Engineer: The target is a cytoplasmic protein from Zoopagomycota: MSKTTAANRGTLTVRLIKSFEYRTFKNIVLRDVDFAHTTAGELKARIQTEIHTASGMKPFRTVPYDTLKIYTKAHGAKMANQTNNLIINLDNNEWILSNDHDMLDYHGIGHETEISYYNREAFEQFKHNPEVKW

The starting nanobody, numbered sequentially, is: QVQLVESGGGLVQPGGSLRLSCAASRSDSDDYVFGWYRQAPGKERESVASHFPFAGTSYADSVKGRFTISRDNAKNTVYLQMNSLKPEDTAVYYCTTFELRTDHRSWGQGTQVTVSS

Predicted starting complex, target first:
Amino acid sequence: MSKTTAANRGTLTVRLIKSFEYRTFKNIVLRDVDFAHTTAGELKARIQTEIHTASGMKPFRTVPYDTLKIYTKAHGAKMANQTNNLIINLDNNEWILSNDHDMLDYHGIGHETEISYYNREAFEQFKHNPEVKW
Amino acid sequence: QVQLVESGGGLVQPGGSLRLSCAASRSDSDDYVFGWYRQAPGKERESVASHFPFAGTSYADSVKGRFTISRDNAKNTVYLQMNSLKPEDTAVYYCTTFELRTDHRSWGQGTQVTVSS
């Protein structure tokens, strides 16, 4: 019996972003995620399955989701990163999961981590022309 | 839930090729990501190739261009073609499935690949 299974498993909250301008998003809660053996690519596929099968997800099915970025780590310093934006971390570009073959725990993802899933091009356009005041 | 049995491992010289096979008890591709992971002695298990039901294939940088994952739906079998093998490819190779509706993962027993002169 492997002890690492219990220590490396937990809940992950995914912030599924439809619109930055209108702050349209929905949380998906994934339970019992194996952070040591789940890759970023597998996580994306799991989220896409939820988008296409779960009730209430129809408004989110037209977004070309491609990018995962850590929003806040468990017990993280989220006040500095989130004071002016409730849906995505505007800083910390190193928190983008750019390699689909990295295990989630390589990036420090663990129990109670919050991660945003979004379209990269839409985010970059928003950053260059932010029209929303929060 | 999914039974996975690997075969095709062995000893091969640098520059050689091997083809690993993974027979799966279920192969509904819409529900599963199929993958090959490997673990060298003293190292953590790493993902090397994935076959996604609606996004094609993906490879770790260390094997890209040399390894090819493929699937034969009629035989419920996933393959890893490994070309231009290097000593650093030496590892136990595991076939795995990640079930997209339940987050359940199944592992095969592993097959040893050894690349040495």

Analyst: All structures and outcomes here are computed predictions, assessed at the binding interface, rather than measurements.

Engineer: What does Ser58→His do in the binder's CDR2?

Analyst: It is predicted to destabilize the complex greatly. Ser58 lies against the target's His101 and hydrogen-bonds to it through both backbone and side chain. With histidine, no reliable binding arrangement emerges, perhaps because the ring cannot fit where the small hydroxyl does.

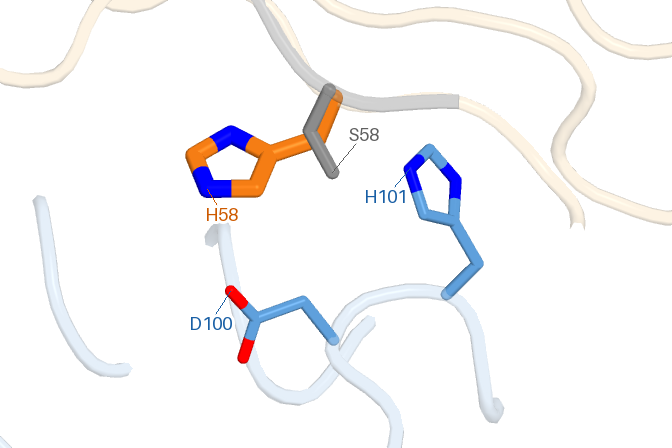
Ser58→His is overlaid on the earlier pose near target Asp100 and His101, with the old side chain gray, the new orange and target residues blue. In every panel, a dashed line is a polar contact in that particular model; some don't hold up in repeat predictions, and the text doesn't count them.

Engineer: What about Phe52→Tyr, also in CDR2?

Analyst: The prediction is a more stable complex, and this candidate becomes the baseline. Phe52 rests on Gly41 and Ala45 of the target's helix, while tyrosine rests on Gly41 alone. A flat ring suits the surface glycine leaves open, but no new contact explains the benefit of the hydroxyl.

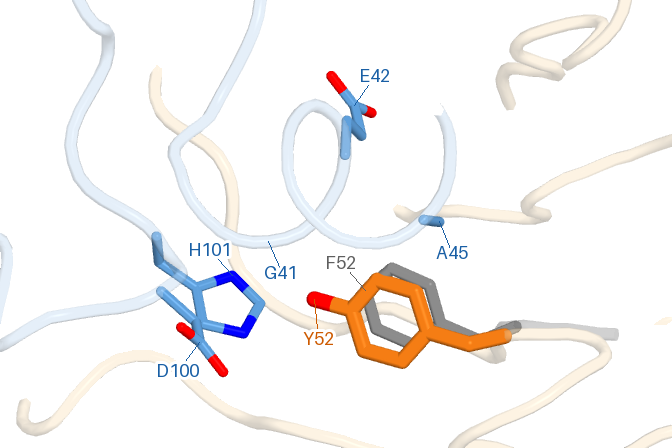
Phe52→Tyr is shown with target Gly41, Glu42, Ala45, Asp100 and His101.

Engineer: And Phe98→Ile with Leu100→Ala in CDR3?

Analyst: Together they are predicted to destabilize the complex severely. Isoleucine keeps phenylalanine's contact with target Glu42, but where leucine covers target Ala45, Arg46 and Thr49, alanine reaches only Thr49. That lost coverage may outweigh contacts gained elsewhere, though neither change is tested alone.

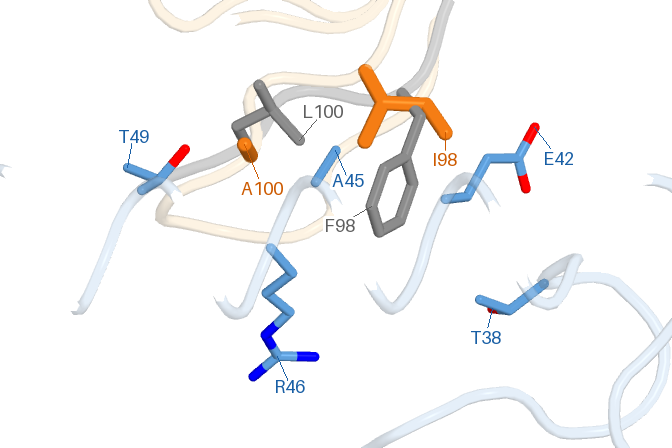
Phe98→Ile and Leu100→Ala appear with target Thr38, Glu42, Ala45, Arg46 and Thr49.

Engineer: How does Tyr52→Phe fare alongside Asp103→Thr in CDR3?

Analyst: Predicted stability falls sharply. The ring at 52 moves from target Gly41 to Ala45. Threonine gives up aspartate's salt bridge with target Arg46 and instead hydrogen-bonds to the target backbone at Asp32 and Asp34. The binder's framework Tyr37 also loses target Glu42 and Met103. The candidate undoes a favorable change, so threonine's share is unclear.

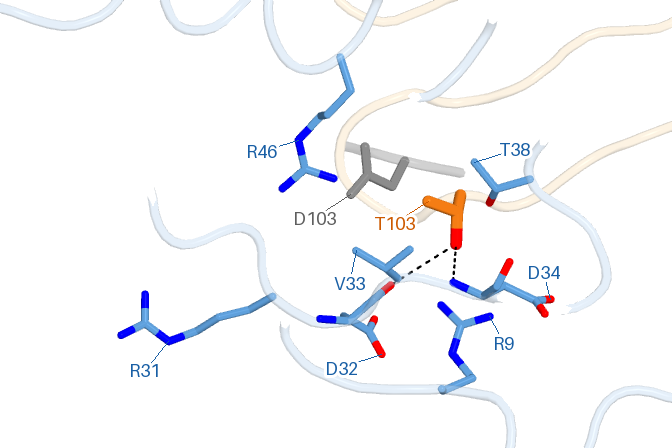
Asp103→Thr is shown with target Arg9, Arg31, Asp32, Val33, Asp34, Thr38 and Arg46.

Engineer: What happens with Pro53→Leu in CDR2?

Analyst: The complex is predicted to be much less stable. Proline has no persistent target contact, and leucine only grazes target Thr49. Yet the binder shifts: its Tyr37 loses target Glu42 and Met103, and its Ser58 loses the backbone bond to target His101. Proline's rigidity probably holds the loop in shape.

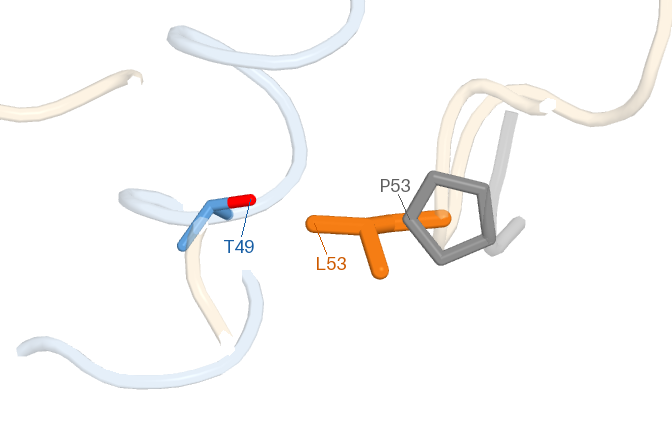
Pro53→Leu appears beside target Thr49.

Engineer: And Arg105→Ser in CDR3?

Analyst: Strong destabilization is predicted. Arginine forms a salt bridge with target Glu42 and a hydrogen bond to the backbone of target His37. Serine lacks both the charge and the reach, which may be why its placement on the target becomes uncertain.

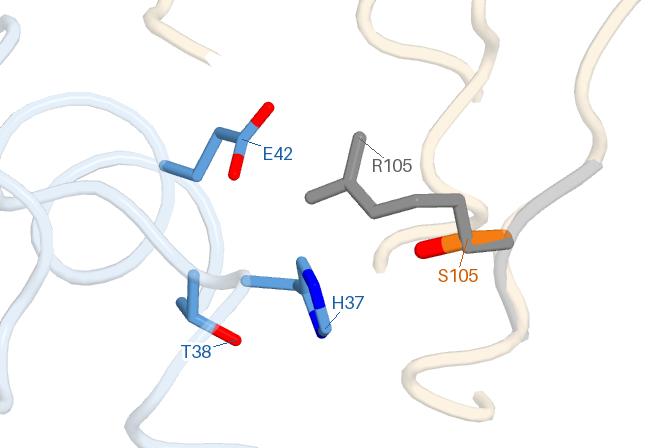
Arg105→Ser is overlaid on the earlier pose near target His37, Thr38 and Glu42.

Engineer: What does Val33→Met do in the binder's CDR1?

Analyst: It is predicted to weaken the complex considerably. Valine just brushes target Glu42 and Ala45, and methionine yields no dependable pose. The longer side chain may crowd the helix.

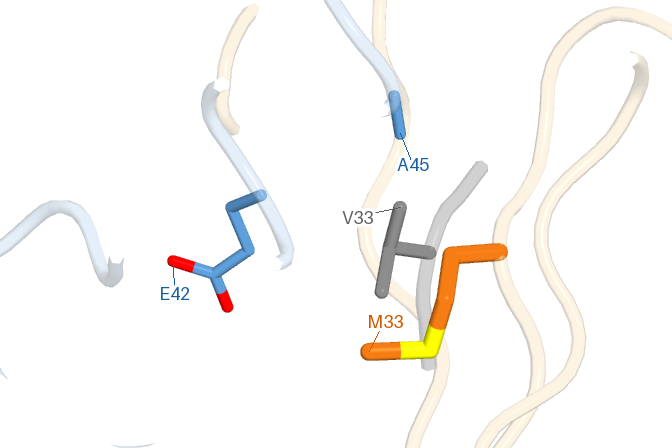
Val33→Met is shown with target Glu42 and Ala45.

Engineer: How about Tyr59→Trp in CDR2 with Phe98→Arg?

Analyst: The pair is predicted to destabilize the complex heavily. In the baseline, Tyr59's backbone hydrogen-bonds to target His101, and Phe98 lies against target Glu42. The candidate cannot be placed with confidence. Added bulk at 59 or a positive charge near target Arg46 could be responsible.

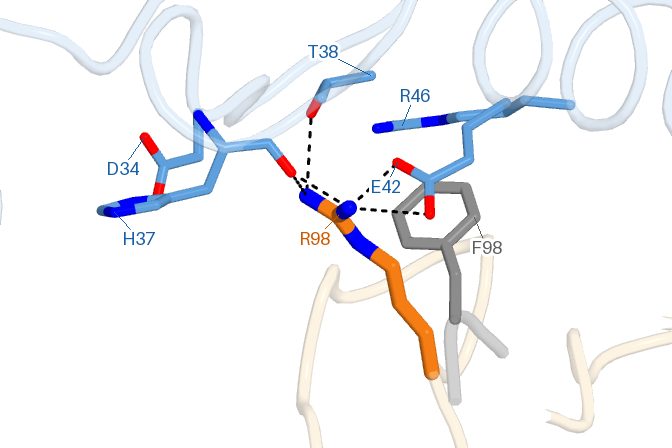
Phe98→Arg appears with target Asp34, His37, Thr38, Glu42 and Arg46.

Engineer: What comes of Phe54→Asp in CDR2?

Analyst: Predicted stability is essentially unchanged, so the baseline stays. Phenylalanine only skims target Gln48 and Thr49, and aspartate makes no lasting contact, while binder Tyr37 gains a hydrogen bond to the backbone of target His37. The phenyl ring seems dispensable.

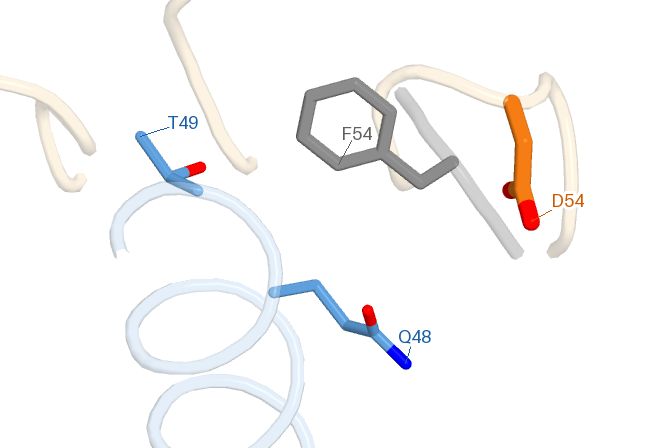
Phe54→Asp is shown near target Gln48 and Thr49.

Engineer: And Tyr52→Phe combined with Ser58→Gly?

Analyst: A large loss of stability is predicted. Tyrosine's contact with target Gly41 and serine's bonds to target His101 give way to an unresolved binding arrangement. Glycine removes a bonding hydroxyl and may loosen the backbone, but its effect cannot be separated from the reversal at 52.

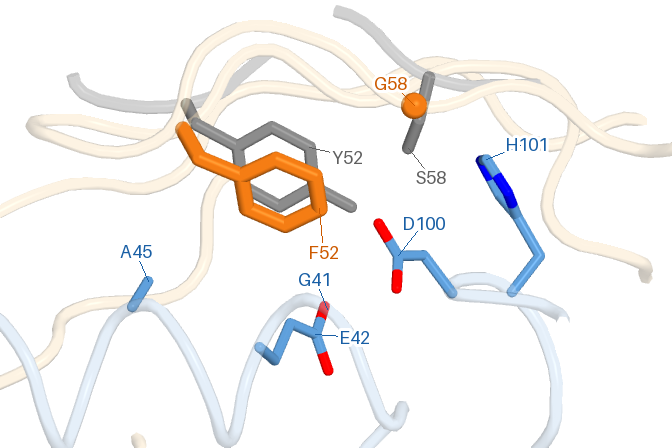
Tyr52→Phe and Ser58→Gly appear with target Gly41, Glu42, Ala45, Asp100 and His101.

Engineer: What does Phe54→His do?

Analyst: It is predicted to stabilize the complex and joins the baseline. Histidine drops phenylalanine's faint contacts with target Gln48 and Thr49 and forms no steady ones. Binder Tyr37 gains the bond to target His37's backbone, but it does so with aspartate too, so the contacts leave the gain unexplained.

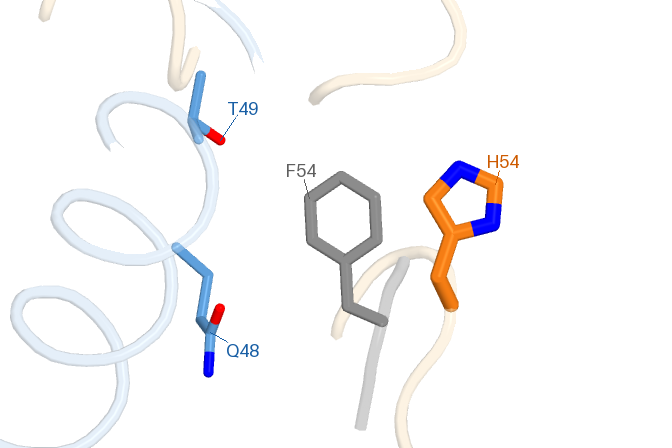
Phe54→His is shown near target Gln48 and Thr49.

Engineer: How does Asp103→Asn fare?

Analyst: It makes no appreciable difference to predicted stability and is not carried forward. The salt bridge with target Arg46 becomes a hydrogen bond, and asparagine adds another to the backbone of target Arg31. A negative charge appears unnecessary here.

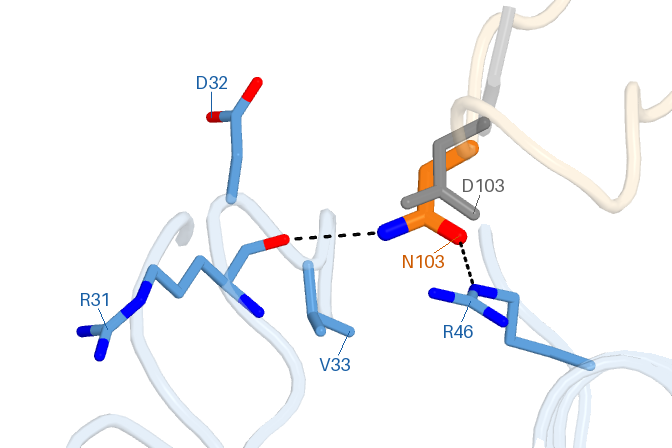
Asp103→Asn appears with target Arg31, Asp32, Val33 and Arg46.

Engineer: What about Tyr59→Leu with Asp103→Gly?

Analyst: This candidate is predicted to stabilize the complex, and both changes enter the baseline. Position 59 only brushes target His101, before and after. Glycine gives up the salt bridge and scarcely meets target Arg46. However, binder Phe98 gains target Thr38 and Arg46, and binder Tyr52 gains target Ala45, although binder Val33 loses target Glu42. Glycine may let CDR3 settle closer, but this pair alone cannot assign credit.

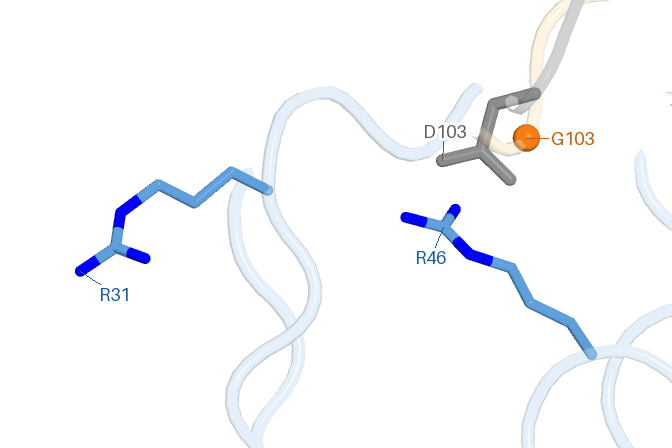
Asp103→Gly is shown with target Arg31 and Arg46.

Engineer: And Leu59→Tyr?

Analyst: Predicted stability holds about level, so leucine stays. Tyrosine turns a slight touch on target His101 into a backbone hydrogen bond, without evident benefit. Since this reversal leaves Gly103 in place, the preceding gain probably comes from glycine.

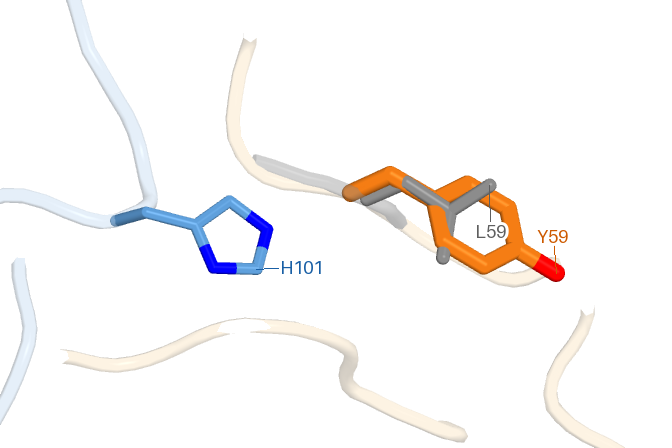
Leu59→Tyr appears beside target His101.

Engineer: What happens with Leu100→Tyr?

Analyst: The complex is predicted to be markedly destabilized. Tyrosine keeps leucine's contacts with target Ala45 and Thr49 but loses Arg46, as alanine does. Leucine's branched shape seems to fit this stretch of helix better than a large, flat ring.

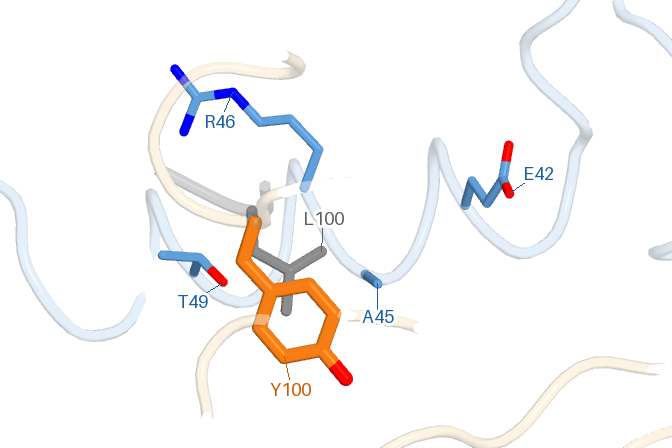
Leu100→Tyr is shown with target Glu42, Ala45, Arg46 and Thr49.

Engineer: Which design is best overall?

Analyst: The one carrying Phe52→Tyr, Phe54→His, Tyr59→Leu and Asp103→Gly. Its modelled interface is confident, and the complex is predicted to be far more stable than at the start.

Its sequence is: QVQLVESGGGLVQPGGSLRLSCAASRSDSDDYVFGWYRQAPGKERESVASHYPHAGTSLADSVKGRFTISRDNAKNTVYLQMNSLKPEDTAVYYCTTFELRTGHRSWGQGTQVTVSS

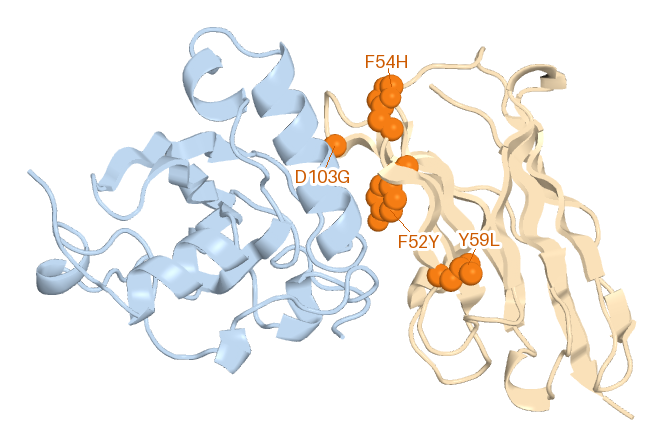
The whole final complex is shown with the target pale blue, the binder pale orange and side chains that differ from the start as orange spheres.

Engineer: What does this target want from a binder?

Analyst: The predictions favor covering its helix with well-fitted side chains: binder Tyr52 over target Gly41 and Ala45, Phe98 over Thr38, Glu42 and Arg46, and Leu100 over Ala45, Arg46 and Thr49.

They also favor polar anchors. The binder's long, positive Arg105 engages target Glu42 and His37's backbone, and its small Ser58 hydrogen-bonds to target His101. Framework Tyr37, Ser47, Ala60 and Trp107 support those same sites, though none is varied.

Elsewhere on the binder, they favor proline at 53, histidine at 54 and probably glycine at 103, while 59 accepts leucine or tyrosine. They argue against extra bulk at 33, 58 or 100, replacing Pro53 with leucine, and trading Arg105 for a short, neutral side chain.